# Reading an antibody interface, swap by swap

The starting design is an antibody Fv whose heavy chain (HC) lies across the strands of an archaeal HicB-like antitoxin, while its light chain (LC) reaches a neighbouring helix. No experiment stands behind these structures or outcomes; all are predictions.

Target: MNIEMENQLSCNVSIITEKIDDKLVYLARCEELGISDFGDTIEEALKHLKTSLNLLIKYDSSKAEPLKKMQPLFTTRLFL

Starting design: VH: QVQLRESGPGLVKPSQTLSLTCTVSGDSNRGSFSHWNWIRQRPGRGLEWIGYISNNGNTIYNPSLRSRIAISLETAKNQLSLRLSSVSAADTAIYYCARDKLKRHHGILIRYAEFWGQGTLVTVSS VL: DIQMTQSPSSLSASVGDRVTITCRASHNVLFGLNWYQQKPGKAPKLLIYAADTLQSGVPSRFSGSGSRTDFTLTISSLQPEDFAAYYCQQGLTDPTTFGQGTRLEIK

Numbering runs sequentially along each chain, and residues without HC or LC belong to the target. HC Phe33 covers Ile20 and Leu27, and LC Leu30 meets helical Leu55, Leu56 and Tyr59. Salt bridges join HC Arg104 to Asp37 and LC Asp94 to Arg29. Each design is compared with the baseline, the best so far.

## HC asparagine 55 to proline

Q: HC Asn55 grazes Glu18. With proline here, which way would predicted binding move?

A: Downward. Proline packs against Glu18, but HC Asn56 loses Ile16 and HC Ile108 loses Leu55. The rigid ring may distort the loop.

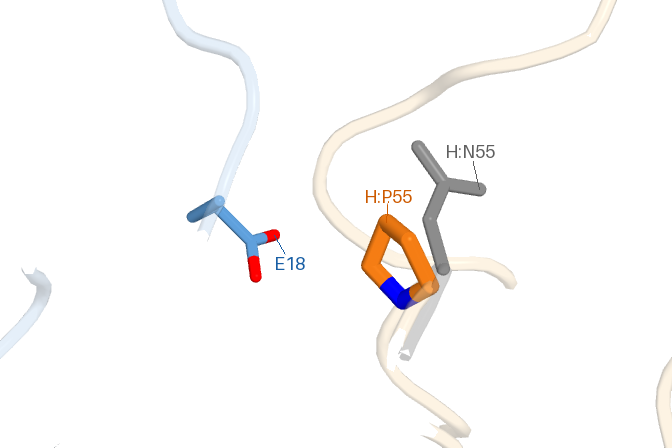
HC asparagine 55 to proline beside Glu18, with the old side chain gray, the new orange and target residues blue. Dashes in these pictures mark polar contacts in a single prediction; a bond that most other predictions lack is treated as absent in the text.

## HC serine 54 to tyrosine

Q: HC Ser54 skims Ile16 and Glu18. Is this variant predicted to bind better or worse?

A: Better, and it becomes the baseline. Tyrosine rests on Ile16 and Leu27. Covering these hydrophobic strand residues apparently outweighs losses elsewhere, including HC Asn56's hydrogen bond to Thr17.

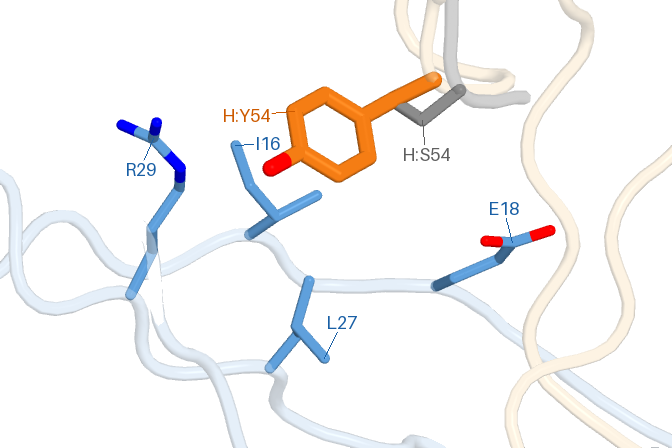
HC serine 54 to tyrosine, with Ile16, Glu18, Leu27 and Arg29.

## LC aspartate 94 to glutamine

Q: LC Asp94 pairs with Arg29 and bonds to Gly34's backbone. Would glutamine be a step backward?

A: Yes, predicted binding worsens. Backbone hydrogen bonds reach both residues, but the salt bridge disappears, suggesting that the charge matters.

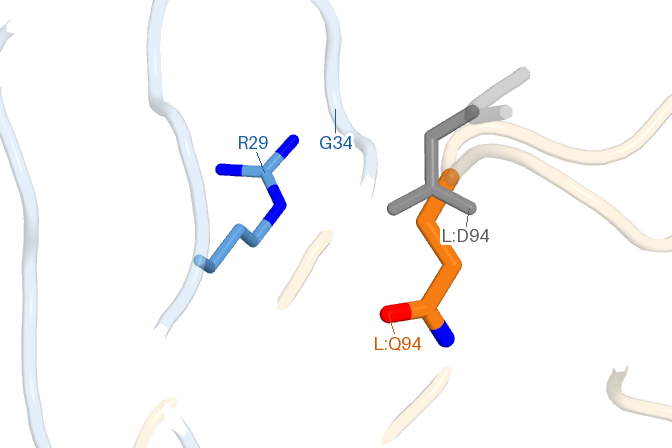
LC aspartate 94 to glutamine, with Arg29 and Gly34.

## HC glycine 107 to serine

Q: HC Gly107 hydrogen-bonds to Ser52 through its backbone. What would you expect serine to do to binding?

A: Probably nothing. The bond persists, and the hydroxyl gains no partner on the target.

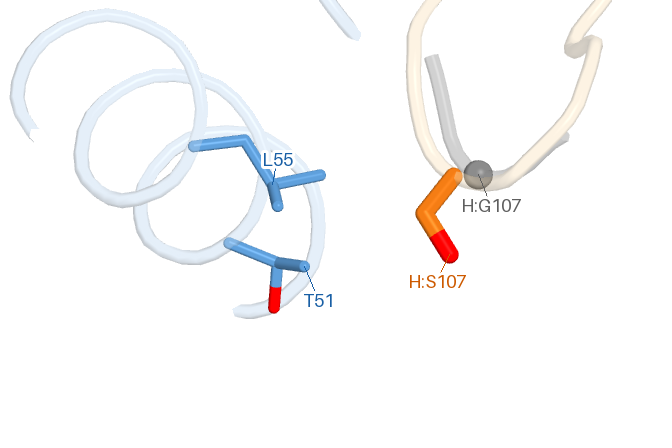
HC glycine 107 to serine, near Thr51 and Leu55.

## HC glycine 107 to phenylalanine

Q: What is the predicted consequence of a large ring on that same Ser52-bonded backbone?

A: Essentially unaltered binding. Again only the backbone bond appears, so the side chain seems to matter little.

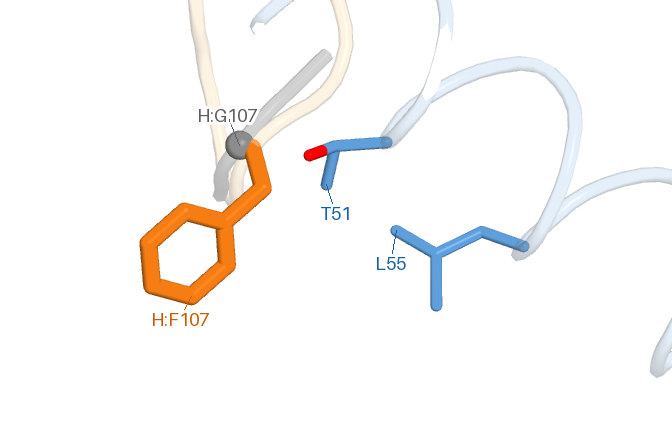
HC glycine 107 to phenylalanine, near Thr51 and Leu55.

## HC phenylalanine 33 to proline, HC lysine 103 to leucine

Q: HC Phe33 spreads over Glu18, Ile20, Val25, Tyr26, Leu27 and Phe38; HC Lys103 has no steady partner. Does modelled binding improve?

A: Yes, and both swaps are kept. Proline retains Ile20, Leu27 and Phe38, leucine makes no lasting contact, and HC Asn56 regains Ile16. Loop shape may explain the gain, but neither swap is isolated.

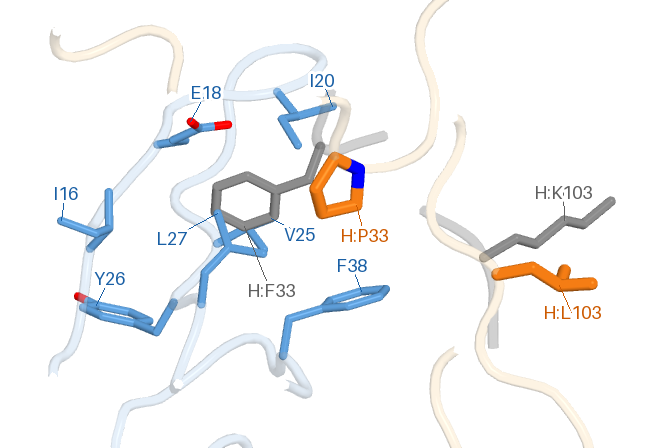
HC phenylalanine 33 to proline and HC lysine 103 to leucine, with target residues including Ile20, Leu27 and Phe38.

## HC asparagine 29 to serine, HC asparagine 56 to serine, HC isoleucine 60 to arginine

Q: HC Asn29 lacks a stable contact, HC Asn56 touches Ile16 and HC Ile60 touches Arg29. Where would binding move?

A: Downward, most likely. The serines contribute little contact. Arginine forms a salt bridge with Glu31 but crowds the like-charged Arg29, a plausible cost.

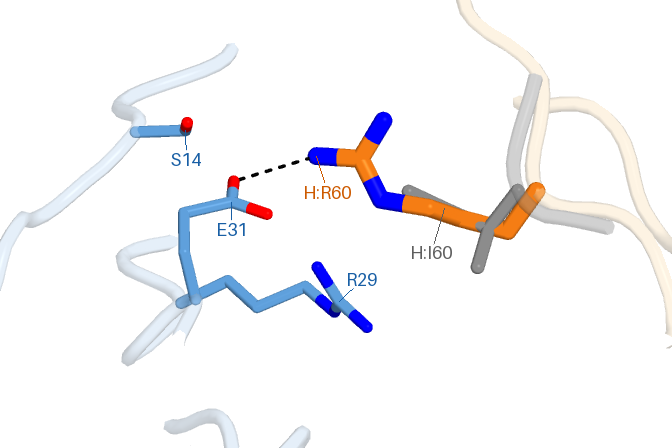
HC isoleucine 60 to arginine, with Ser14, Arg29 and Glu31.

## HC isoleucine 108 to leucine, HC leucine 109 to tyrosine, LC aspartate 94 to glutamate

Q: HC Ile108 meets Ser52 and Leu55, HC Leu109 covers Ser36 through Phe38, and LC Asp94 holds Arg29. Is predicted binding better or worse?

A: Far worse, with no reliable placement on the target. Tyrosine could overfill its space, though any of the swaps may contribute.

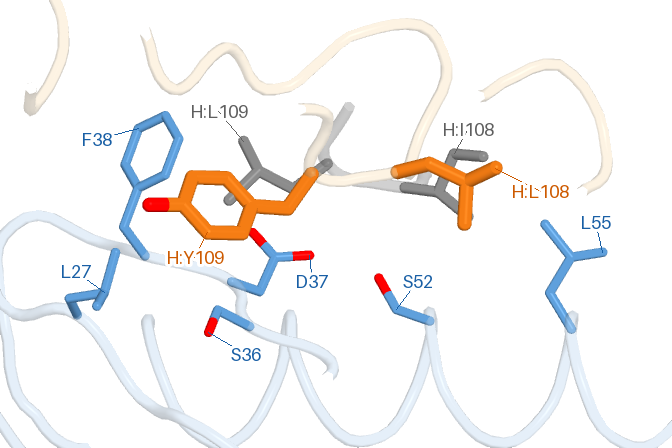
HC leucine 109 to tyrosine and HC isoleucine 108 to leucine, with Ser36, Asp37, Phe38, Ser52 and Leu55.

## HC glycine 31 to methionine, HC arginine 104 to histidine

Q: HC Gly31's backbone bonds to Asp21; HC Arg104 engages Asp37, Phe38 and His48. Is this a step backward?

A: Yes, predicted binding falls sharply and the pose becomes uncertain. Histidine is shorter and mostly neutral, so probably cannot replace the salt bridge; methionine might also strain its loop.

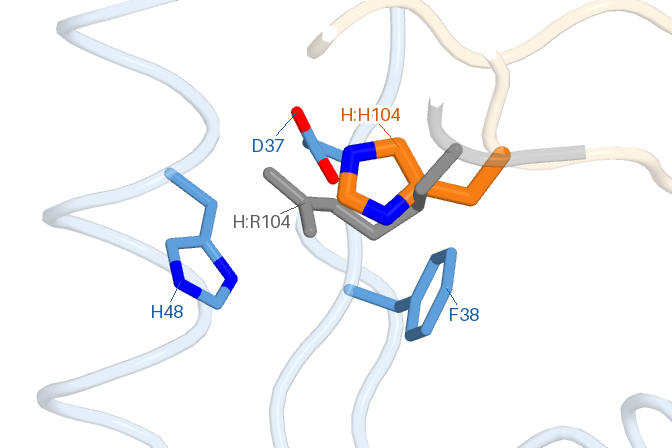
HC arginine 104 to histidine, with Asp37, Phe38 and His48.

## HC tyrosine 52 to isoleucine, HC tyrosine 54 to serine, HC arginine 104 to tyrosine

Q: HC Tyr52 brushes Arg29, HC Tyr54 covers Ile16 and Leu27, and HC Arg104 pairs with Asp37. What would you expect for binding?

A: It probably weakens greatly, and no dependable pose emerges. Undoing a favorable swap while removing the charge opposite Asp37 likely compounds the damage.

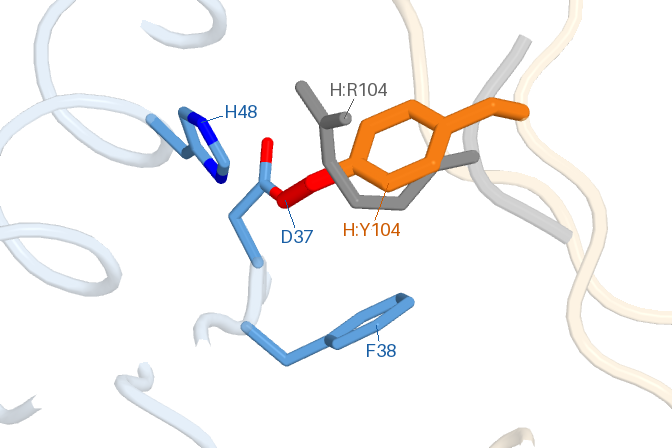
HC arginine 104 to tyrosine, with Asp37, Phe38 and His48.

## HC proline 33 to tyrosine, HC isoleucine 108 to leucine

Q: HC Pro33 contacts Ile20, Leu27 and Phe38; HC Ile108 contacts Ser52 and Leu55. What is the predicted consequence?

A: Reduced binding. Leucine keeps the helix contacts, while tyrosine sits on Lys19 and Ile20. Leaving Leu27 and Phe38 may be the cost.

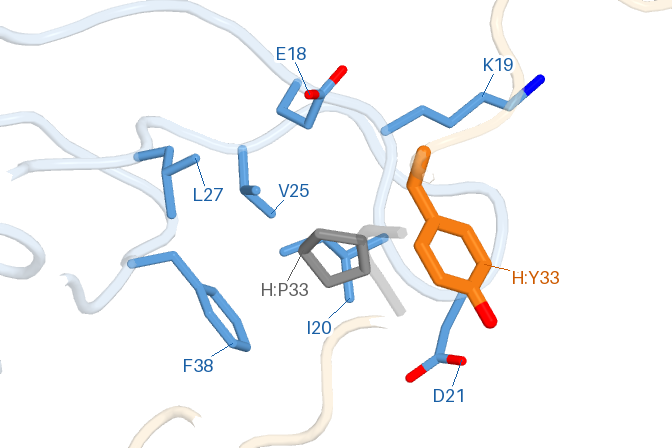
HC proline 33 to tyrosine, with target residues including Lys19, Ile20, Leu27 and Phe38.

## HC asparagine 56 to serine

Q: HC Asn56 leans on Ile16. Is serine alone predicted to bind better?

A: No, about the same. Serine only grazes Ile16, so that packing seems dispensable. This points suspicion toward HC Arg60 in the earlier three-swap design.

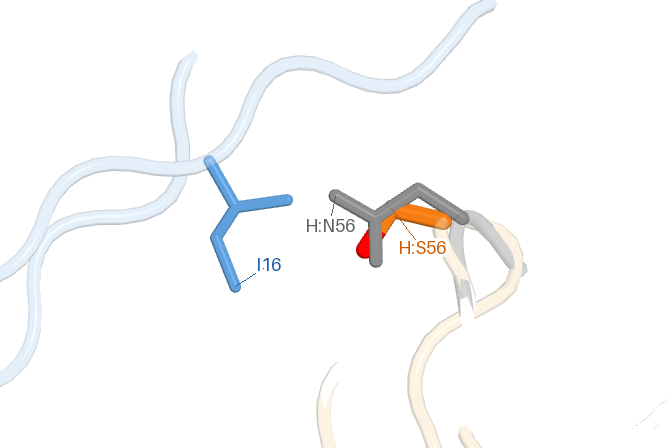
HC asparagine 56 to serine, beside Ile16.

## HC tyrosine 54 to lysine, LC threonine 93 to phenylalanine

Q: HC Tyr54 covers Ile16 and Leu27; LC Thr93 skims Leu33 through Ile35. Which way would binding move?

A: Downward, most likely. Phenylalanine reaches Leu56 and Lys63. Lysine keeps tyrosine's partners but brings positive charge near Arg29, which may repel it.

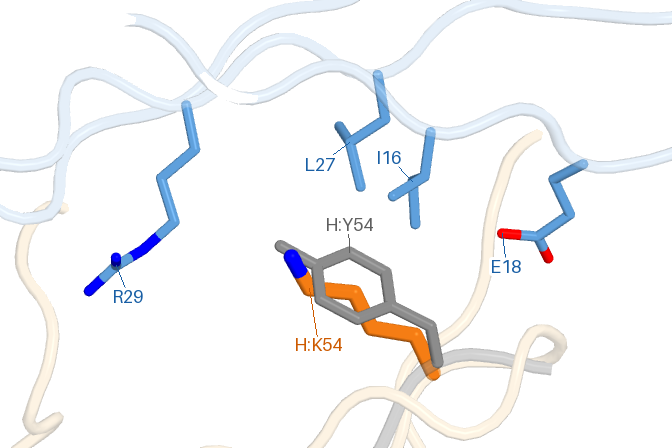
HC tyrosine 54 to lysine, with Ile16, Glu18, Leu27 and Arg29.

## HC tyrosine 52 to leucine

Q: HC Tyr52 only brushes Arg29. Is leucine predicted to bind better or worse?

A: Worse. Leucine makes no steady contact, and hydrogen bonds from HC Gly31 to Asp21 and HC Asn55 to Glu18 vanish. The ring may brace the surrounding loops.

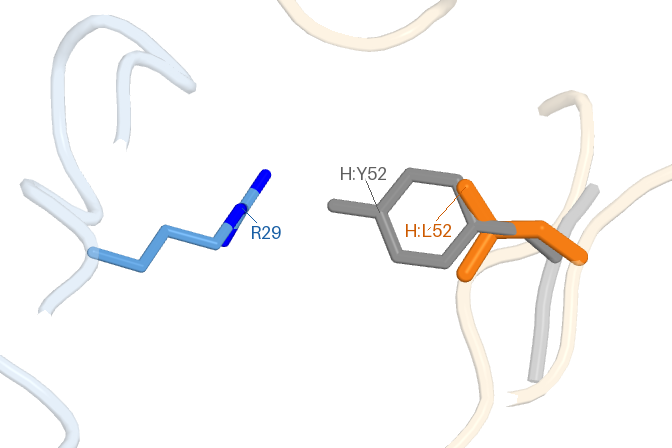
HC tyrosine 52 to leucine, near Arg29.

## HC asparagine 56 to leucine, LC histidine 27 to leucine

Q: HC Asn56 touches Ile16; LC His27 lightly meets Asp60, Ser62 and Lys63. Is this a step backward?

A: Yes, a large one in predicted binding. HC Leu56 leaves Ile16, and LC Leu27 just grazes Lys63. LC Asn28 and LC Leu30 lose packing on Tyr59 and Leu55 respectively, suggesting a loosened helix grip.

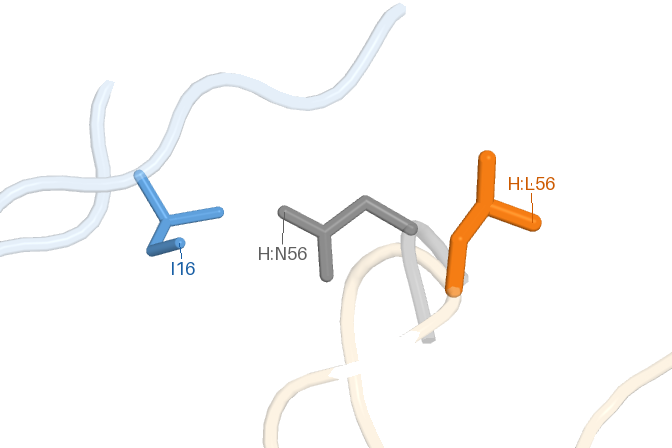
HC asparagine 56 to leucine, near Ile16.

## LC asparagine 28 to lysine

Q: LC Asn28 bonds to Tyr59's backbone and packs against Tyr59 and Asp60. What would you expect lysine to do to binding?

A: Probably nothing. Lysine preserves those contacts without adding a salt bridge to Asp60.

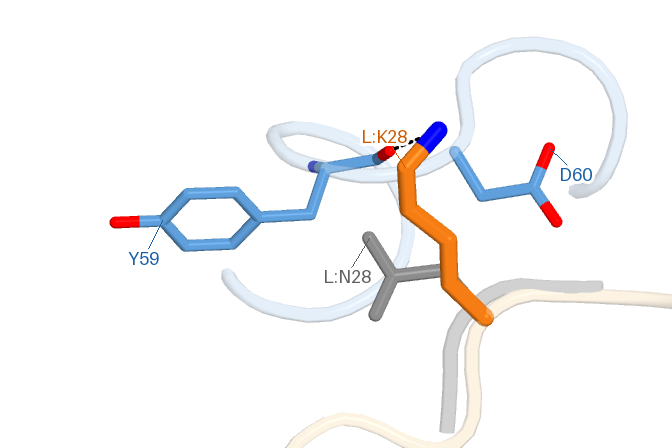
LC asparagine 28 to lysine, with Tyr59 and Asp60.

## HC serine 34 to tyrosine, HC leucine 109 to glycine, LC phenylalanine 31 to tyrosine

Q: HC Ser34 grazes Glu18, HC Leu109 covers Ser36 through Phe38, and LC Phe31 has no steady partner. What is the predicted consequence?

A: Enhanced binding, and all three swaps are kept. HC Tyr34 packs against Ile20, glycine makes only faint contact, and LC Tyr31 stays unengaged. HC His35 now reaches Glu18 and Leu27, and HC Leu102 reaches Ser36. Glycine may make room for this repacking, but the credit cannot be divided.

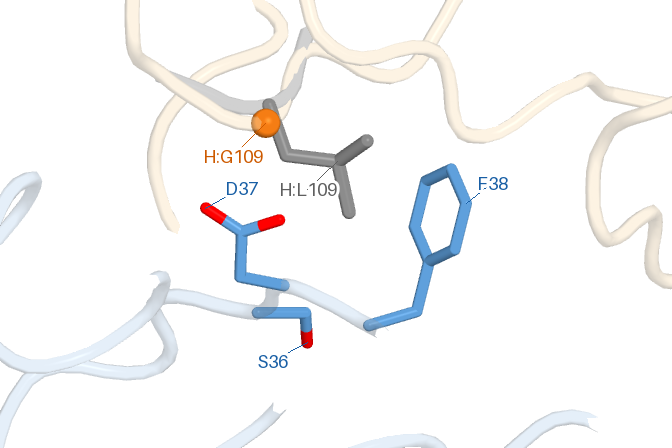
HC leucine 109 to glycine, with Ser36, Asp37 and Phe38.

## HC arginine 30 to leucine

Q: HC Arg30 skims Ile20 and Asp21. Does modelled binding improve with leucine?

A: No, it is far worse. Leucine finds no partner, HC Pro33 shifts from Leu27 and Phe38 toward Glu18 and Lys19, and HC His35 loses Leu27. Arginine may help position this loop, although its slight contacts do not explain so large a drop.

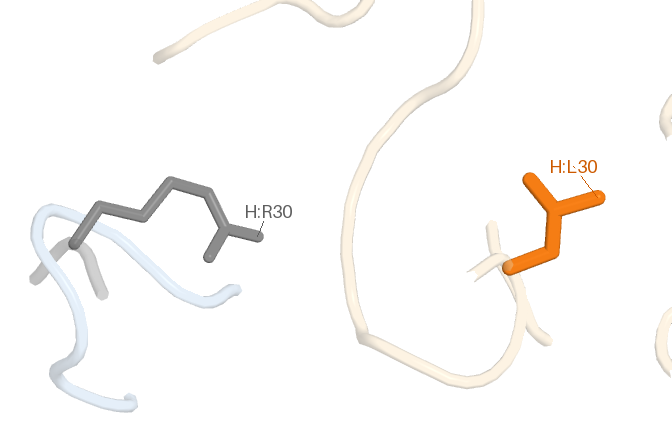
HC arginine 30 to leucine, with the old binder laid onto the new pose and no target residue close enough to draw.

## The best design

The best design carries the swapped-in HC Pro33, Tyr34, Tyr54, Leu103 and Gly109, plus LC Tyr31. It is predicted to bind far better than the start, with a confidently modelled interface.

Final design: VH: QVQLRESGPGLVKPSQTLSLTCTVSGDSNRGSPYHWNWIRQRPGRGLEWIGYIYNNGNTIYNPSLRSRIAISLETAKNQLSLRLSSVSAADTAIYYCARDKLLRHHGIGIRYAEFWGQGTLVTVSS VL: DIQMTQSPSSLSASVGDRVTITCRASHNVLYGLNWYQQKPGKAPKLLIYAADTLQSGVPSRFSGSGSRTDFTLTISSLQPEDFAAYYCQQGLTDPTTFGQGTRLEIK

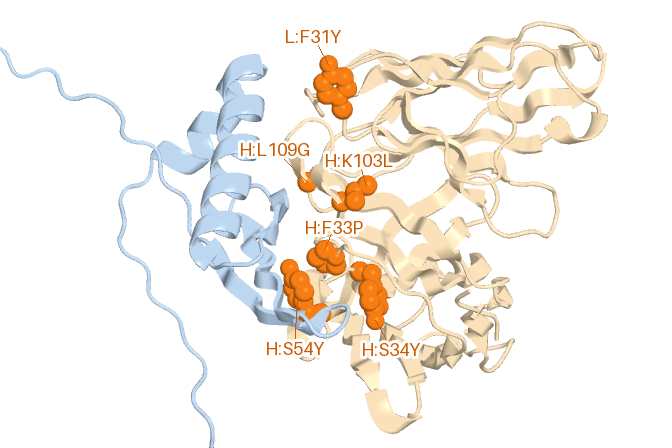
The final complex, with the target pale blue, the binder pale orange and side chains that differ from the start as orange spheres.

## What this target wants

The predictions favor hydrophobic cover on the strands: an aromatic HC Tyr54 over Ile16 and Leu27, compact HC Pro33 on Leu27 and Phe38, and HC Tyr34 on Ile20. HC His35 and HC Asn55 supply hydrogen bonds to Glu18, HC Leu102 covers Ser36 through Phe38, and LC Leu30 holds the helix.

They also favor complementary charges: LC Asp94 opposite Arg29 and, judging only from combined swaps, HC Arg104 opposite Asp37. HC Arg30 and HC Tyr52 are worth keeping despite their light contacts, whereas HC 107, serine at HC 56 and lysine at LC 28 offer latitude. The predictions argue against proline at HC 55 and, more tentatively, against bulk at HC 109 or positive charge near Arg29.